# Antibody substitutions against a Bacillaceae glutaredoxin

Target, glutaredoxin from Bacillaceae: MKNVKLYTQPACPPCEFVKNYFQMHEITYELLNIKENTAARNELINEHQSMSTPTIVIDGEVIIGFEKERIDELLEITS

Starting Fv (chains H: and L:, numbered sequentially; unprefixed residues are the target's): VH: DVQLQESGPGLVKPSQSLSLTCSVTGYSSSDGAIRNWIRQFPGNKLEWMGYIDDDGDKYYNPSLKNRVSITRDTSKNQFFLKLNSVTAEDTARYYCTRLTFTGEYWGQGTLVTVSA VL: DIVMTQSQKFMSTSVGDRVSITCKASQNVAYSLAWYQQKPGQSPKLLIYSIYRRSTGVPDRFTGSGSGTDFTLTINNMKSEDLADYFCQQFDTTPMTFGAGTKLELK

Predicted starting complex, target first:
């Protein structure tokens, strides 16, 4: 089972797109809203070197934005 | 297949409200899609008006703030646009859309003319 | 608001040509960039999403490229049915915004 984190914020269209994609493929993930969770915001900036959403972390590998091909590779999604 | 159909009055008088309905068939409203209203002015300029997401959260173009309202009825798989205090500059073709990770579905659009 | 600039309003081309339509965003939009085709009397039709991904049923002669702020839609081997208006759109940040469009015309 892969460790998946999704960093989001309100008014983020591509964040909704990633949520829908994960739900369709039955991916278990931790949803981290950086506007409502200061620890998540600090983690995104300090641990993952990102200032944008969506940011996806899969077993420590950081993906900034909805980069579908890399997500598919790391989650072993075939389409 | 997802299909979208706009409906509502094609003619609205200045200072009144424009109300449109988007009816969606083929997929449930809980599929995580973003439900947009987009209008196209004479001269082809496209303007995003706002969206409502699967959680019911609403986001509007600031250029329209205080005039636009988007709501939904998940039991009928419909979402709605209300635009208040219209002027001739609101004359446009109004589209509803659904954006998902596999694409975006557009209605045919409905022409709304604002005229006395 | 993120301004999407399509610097060419009209482009004249011929069947068989390679055509490149450009779009510049006023700030980084990551991968949240789409291209639309609109023919007279029709609603806009999604061609490309996430910079380079073709929508279902879009011929492989349509390719998208670019990154961050500078994006290109390329039509290889232009066909008469490709005569249309083309719009770029960012969906990274609300308000979502569109370019003013590029009209592709036969010479």
């Amino acid at each position: 089972m892969k460790n998946v984190k999704l960093y989001t914020q309100p008014a983020c269209p591509p964040c909704e797109f990633v949520k829908n994609y994960f739900q369709m493929h039955e991916i278990t993930y931790e949803l981290l809203n950086i506007k409502e969770n200061t620890a998540a915001r600090n983690e995104l900036i300090n641990e993952h070197q990102s200032m944008s959403t969506p940011t996806i972390v899969i077993d420590g590998e950081v993906i900034i934005g909805f980069e579908k091909e890399r997500i598919d590779e790391l989650l072993e999604i075939t389409s | 297949d997802v299909q979208l159909q706009e409906s509502g009055p094609g003619l609205v008088k200045p200072s009144q409200s424009l109300s449109l309905t988007c009816s969606v068939t083929g997929y449930s409203s809980s599929d995580g899609a973003i439900r947009n209203w987009i209008r196209q002015f004479p001269g082809n300029k496209l303007e995003w008006m706002g969206y409502i997401d699967d959680d019911g959260d609403k986001y509007y173009n600031p250029s329209l703030k205080n005039r636009v309202s988007i709501t939904r009825d998940t039991s009928k798989n419909q979402f709605f646009l209300k635009l208040n205090s219209v002027t001739a500059e609101d004359t446009a073709r109004y589209y509803c859309t659904r954006l998902t990770f596999t694409g975006e579905y557009w209605g045919q659009g409905t022409l709304v003319t604002v005229s006395a | 608001d993120i301004v999407m600039t399509q610097s060419q309003k009209f482009m004249s081309t011929s069947v068989g040509d390679r055509v490149s339509i450009t779009c510049k965003a006023s700030q980084n939009v990551a991968y949240s960039l789409a291209w639309y085709q609109q023919k007279p009397g029709q609603s806009p039709k999604l061609l490309i999403y996430s910079i380079y991904r073709r929508s279902t049923g879009v011929p492989d002669r349509f390719t998208g490229s670019g990154s961050g702020t500078d994006f290109t839609l390329t039509i290889n081997n232009m066909k008469s049915e490709d005569l249309a208006d083309y719009f770029c759109q960012q969906f990274d940040t609300t308000p979502m915004t569109f370019g003013a469009g590029t009209k592709l015309e036969l010479k």

Every structure and outcome here is a model's prediction rather than a laboratory measurement.

## Design 1

D to Y at position H:53, with S to M at L:32, lowered predicted affinity. H:D53 had sat near the similarly charged E16, and L:S32 had grazed P14. Larger side chains may not fit here, but the model could not place the variant reliably.

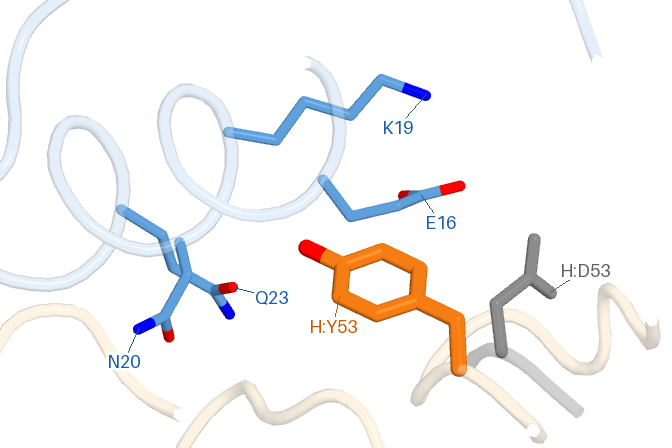
D to Y at H:53 with E16, K19, N20 and Q23 (old side chain gray, new orange, target blue). In every panel, a dashed line is a polar contact in that particular model; the description keeps to bonds found in a majority of the models.

## Design 2

With Y to D at position H:51 and F to I at L:91, predicted affinity was far lower. H:Y51 had rested against P13, while L:F91 brushed P13 and P14. Aromatic rings suit proline surfaces, so losing both plausibly hurt, although no dependable pose emerged.

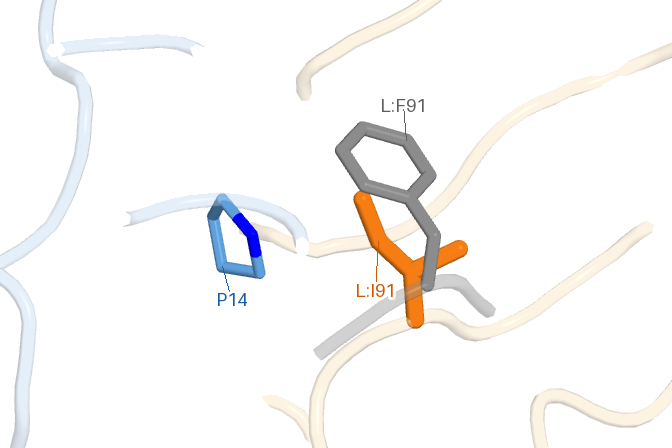
F to I at L:91, overlaid on the parent's pose, with P14.

## Design 3

Y to L at position H:51, F to V at H:101 and T to N at H:102 gave lower predicted affinity. H:F101 had covered F17, N20, Y21, M24 and F66, a largely hydrophobic patch probably too broad for valine. H:51 also lost its ring beside P13, while H:T102 had no stable contact to lose. The pose was again uncertain.

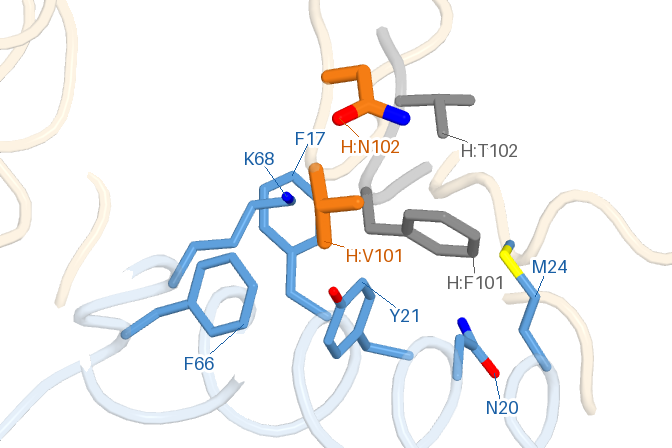
F to V at H:101 and T to N at H:102, with F17, N20, Y21, M24, F66 and K68.

## Design 4

T to V at position L:94 raised predicted affinity. Both residues lay against A11 and P13. Valine keeps threonine's shape but trades the hydroxyl for a methyl, which probably suits these nonpolar neighbors. This design became the parent.

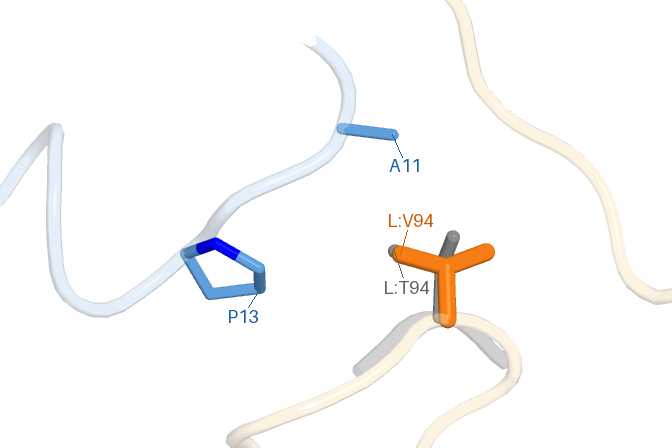
T to V at L:94, with A11 and P13.

## Design 5

After I to L at position H:34, F to Y at H:101 and T to I at L:93, predicted affinity was higher. H:L34 added E16 to its contacts with P13 and F17. H:Y101 kept F17, Y21 and F66, exchanging N20 and M24 for K68, while L:93 stayed off the target.

Elsewhere, L:Y31 gained F66, H:Y59 lost a hydrogen bond to the A11 backbone, and L:R53 stopped packing against K68. Credit cannot be divided, and all three substitutions were carried forward.

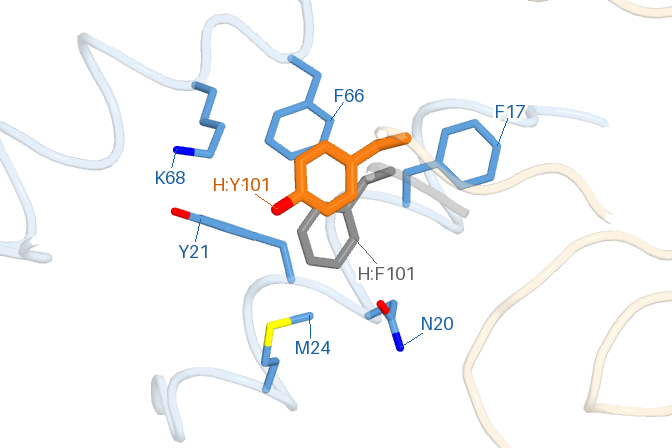
F to Y at H:101, with F17, N20, Y21, M24, F66 and K68.

## Design 6

Y to I at position L:31 and Y to N at L:52 left predicted affinity below the parent's. L:I31 kept E67 but lost F66, and L:N52 lost a light touch on E69. The backbone hydrogen bond from H:D31 to N20 also disappeared. The smaller side chains may lack the reach this edge needs.

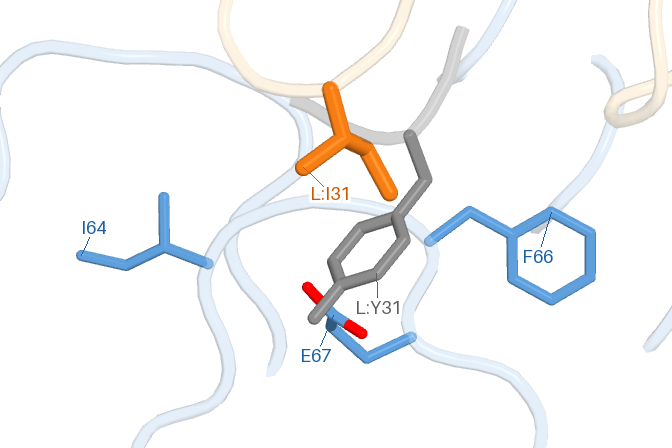
Y to I at L:31, with I64, F66 and E67.

## Design 7

Predicted affinity fell with A to Y at position H:33. Alanine had no lasting target contact, and tyrosine only grazed N20. The added bulk bought little, but the contacts do not explain the decline.

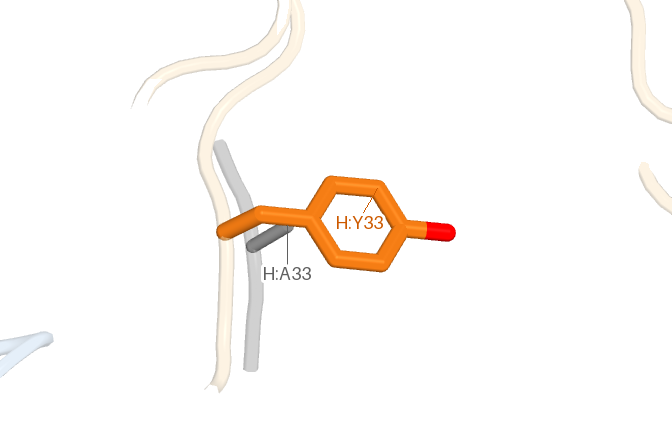
A to Y at H:33, with no target residue near enough to draw.

## Design 8

F to Y at position L:91 made predicted affinity much lower. Either ring lay against F17, but L:Y31 lost F66, and L:R53 moved away from the similarly charged K68. In this parent, the added hydroxyl may have shifted neighboring light-chain loops.

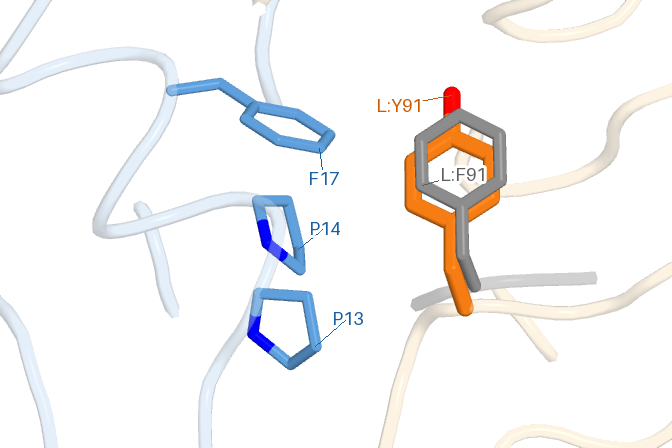
F to Y at L:91, with P13, P14 and F17.

## Design 9

For D to Y at position L:92, predicted affinity was lower. Aspartate had skimmed P13, P14 and T53, whereas tyrosine met S52 and hydrogen-bonded to the T53 backbone. L:I93 gained Q9 and A11, and L:R53 formed a salt bridge with E67.

The heavy chain, however, lost the H:D31 bond to N20 and the contacts of H:L34 with E16 and H:Y51 with P13. Light-chain gains seem to have come at its expense.

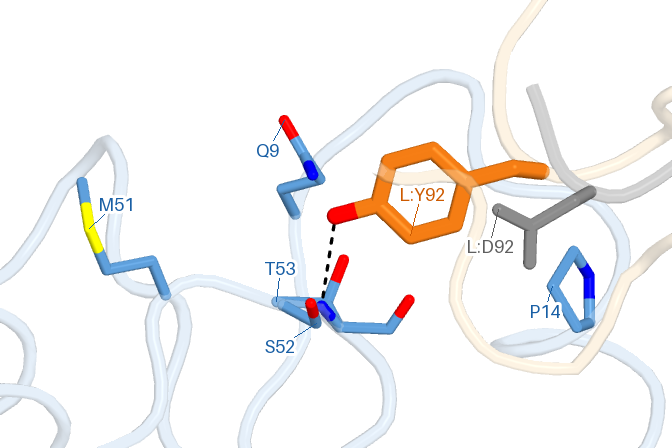
D to Y at L:92, with Q9, P14, M51, S52 and T53.

## Design 10

Y to S at position H:59 and Y to V at L:31 sharply lowered predicted affinity. Both shorter side chains left the target, H:59 giving up A11 and L:31 giving up F66 and E67. The H:D31 bond to N20 and the H:Y51 contact with P13 went too. New contacts from L:I93 and L:V94 to A11 apparently could not compensate.

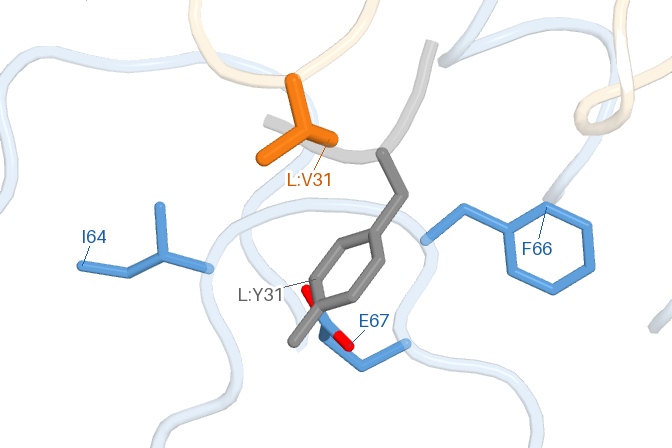
Y to V at L:31, with I64, F66 and E67.

## Design 11

Predicted affinity dropped with Y to R at position H:59 and D to H at L:92. H:R59 still reached A11, and L:H92 added only faint contacts with C12 and S52. L:I93 gained Q9 and L:V94 a backbone bond to A11, but the same three heavy-chain contacts vanished as in design 9. That echo suggests bulk at L:92 disturbs the fit.

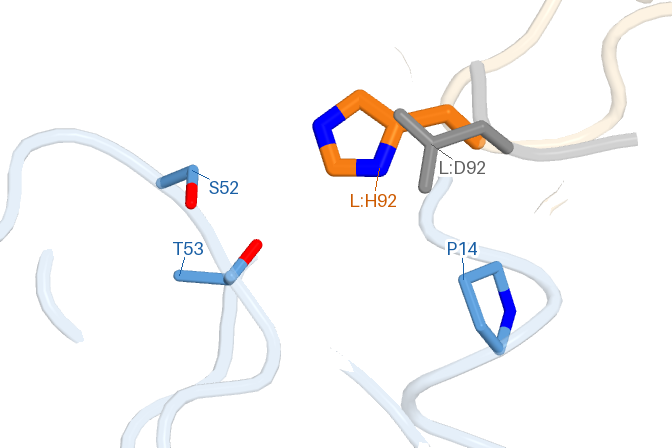
D to H at L:92, with P14, S52 and T53.

## Design 12

Y to F at position H:101, Y to N at L:31 and D to Y at L:92 together lowered predicted affinity. H:F101 added the hydrophobic V18 and I71. L:N31 touched G65 and F66 and hydrogen-bonded to E67 and the F66 backbone, while L:Y92 met S52. The backbone bond to N20 passed from H:D31 to H:G32.

These richer contacts do not explain the result, though L:Y92 had already been unfavorable alone.

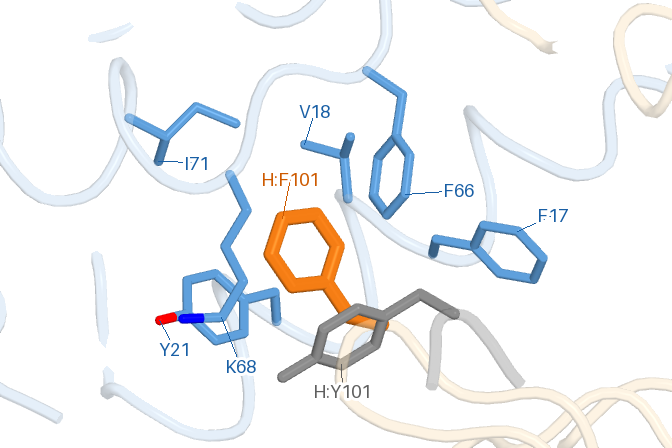
Y to F at H:101, with F17, V18, Y21, F66, K68 and I71.

## Design 13

D to E at position H:55 and L to K at H:99 gave higher predicted affinity. H:D55 had sat near E16, whereas H:E55 made no consistent contact, perhaps easing repulsion. H:K99 stayed against F17, as lysine's long hydrocarbon stem allows, and H:Y101 lost Y21. Neither substitution was tested alone, and both entered the parent.

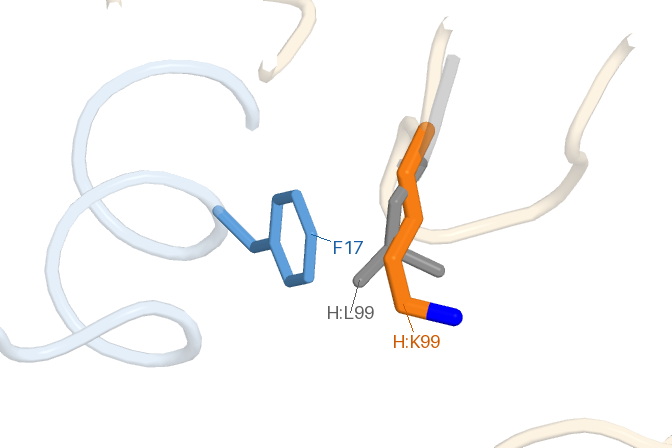
L to K at H:99, with F17.

## Design 14

With D to S at position H:31 and F to Y at L:91, predicted affinity rose. H:S31 kept the backbone hydrogen bond to N20 and added a second bond, a natural role for a small hydroxyl side chain. L:Y91 still lay against F17.

The same tyrosine was strongly unfavorable in design 8, so its effect may depend on the residues now at H:55 and H:99, or serine may outweigh it. Both substitutions were kept.

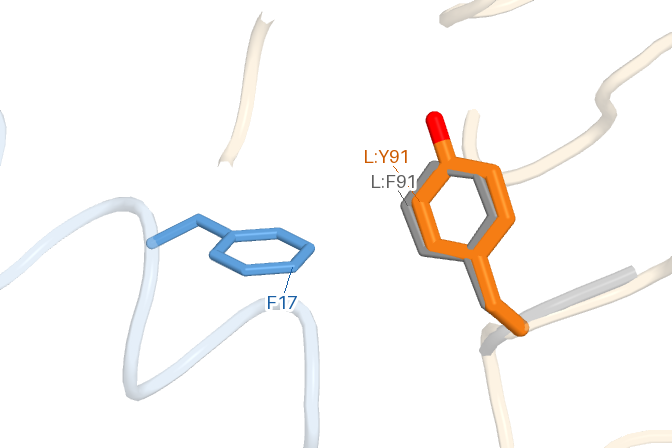
F to Y at L:91, with F17.

## Design 15

Y to N at position L:31 resulted in lower predicted affinity. Tyrosine had spread across G65, F66 and E67, while asparagine offered only a hydrogen bond to the F66 backbone. L:Y52 also lost E69. Broad ring contact seems worth more here than one polar bond.

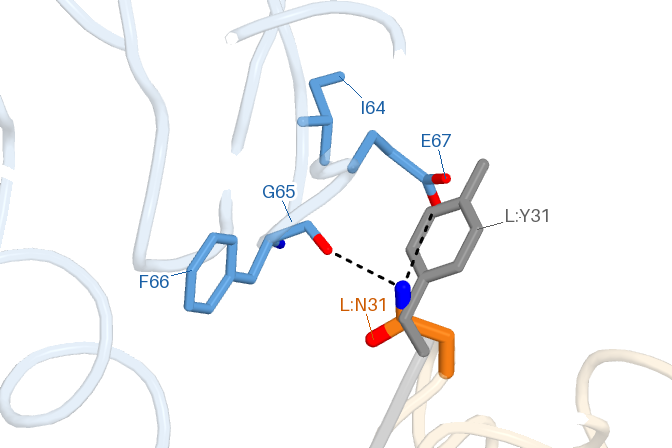
Y to N at L:31, with I64, G65, F66 and E67.

## Design 16

Predicted affinity was lower after A to Y at position H:33 and D to L at L:92. H:Y33 found no stable partner, and L:L92 merely brushed C12 alongside P13, P14 and T53. Both bonds from H:S31 to N20 disappeared, suggesting that the extra bulk displaced that loop.

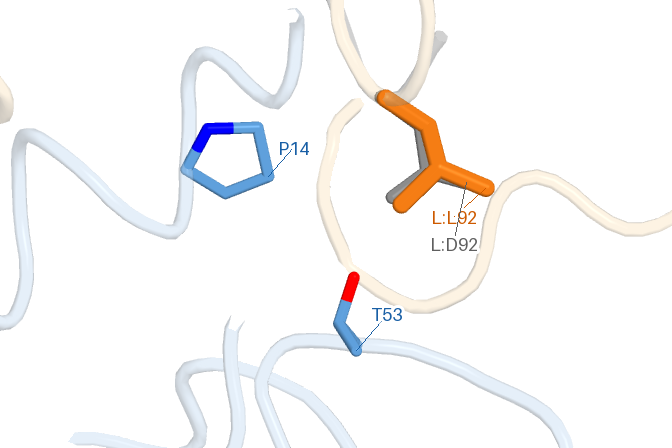
D to L at L:92, with P14 and T53.

## Design 17

Y to E at position H:59 brought a large fall in predicted affinity. Tyrosine had covered P10 and A11, while glutamate kept only A11 and hydrogen-bonded to its backbone. H:Y51 lost P13, L:Y31 lost F66, and H:S31 traded one N20 bond for Q23, although H:Y101 regained Y21. A carboxylate is probably a poor replacement for a ring on this nonpolar loop.

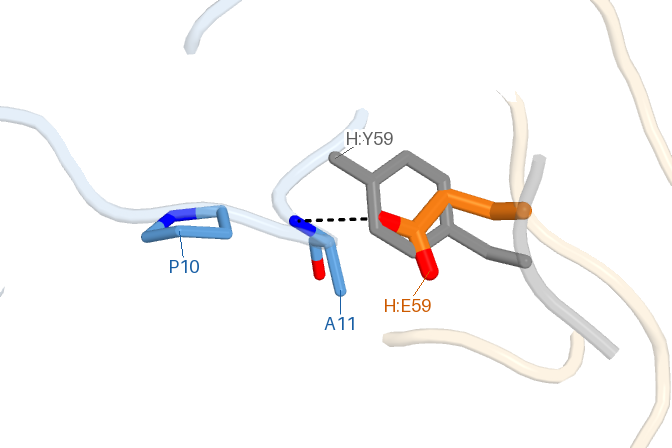
Y to E at H:59, with P10 and A11.

## What the target wants from a binder

Design 14 was best overall, with a confidently modelled interface and far higher predicted affinity than the start.

Its sequence: VH: DVQLQESGPGLVKPSQSLSLTCSVTGYSSSSGALRNWIRQFPGNKLEWMGYIDDEGDKYYNPSLKNRVSITRDTSKNQFFLKLNSVTAEDTARYYCTRKTYTGEYWGQGTLVTVSA VL: DIVMTQSQKFMSTSVGDRVSITCKASQNVAYSLAWYQQKPGQSPKLLIYSIYRRSTGVPDRFTGSGSGTDFTLTINNMKSEDLADYFCQQYDIVPMTFGAGTKLELK

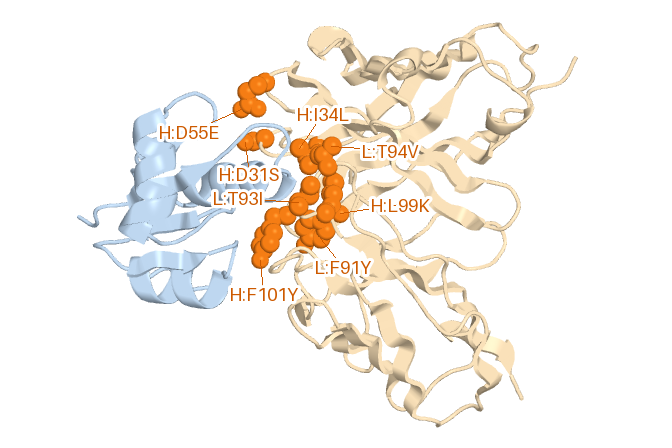
The final complex, target pale blue and binder pale orange, with side chains that differ from the start as orange spheres.

The predictions favor aromatic and nonpolar cover over P10, A11 and P13, supplied by H:Y51, H:Y59, H:L34, L:V94 and L:M96. Around F17 and F66 they favor rings at H:101, L:91 and L:31, with H:K99 also lying against F17. The hydroxyl of L:Y91 was acceptable only alongside other substitutions.

Polar contacts line the edges: H:S31 bonds twice to N20, and E69 takes a hydrogen bond from L:Y52 and a salt bridge from L:R53. Like charges remain, with L:R53 near K68 and both H:D53 and H:E55 near E16 in the final model, so relief of repulsion is an uncertain explanation for design 13.

The predictions disfavor replacing the tyrosines at L:31 and H:59, or adding bulk at H:33 and L:92. Designs that shed the rings at H:51 or H:101 also fared worse, though always with other substitutions. New contacts were generally not favored when they came at the cost of the hold on P13 and N20.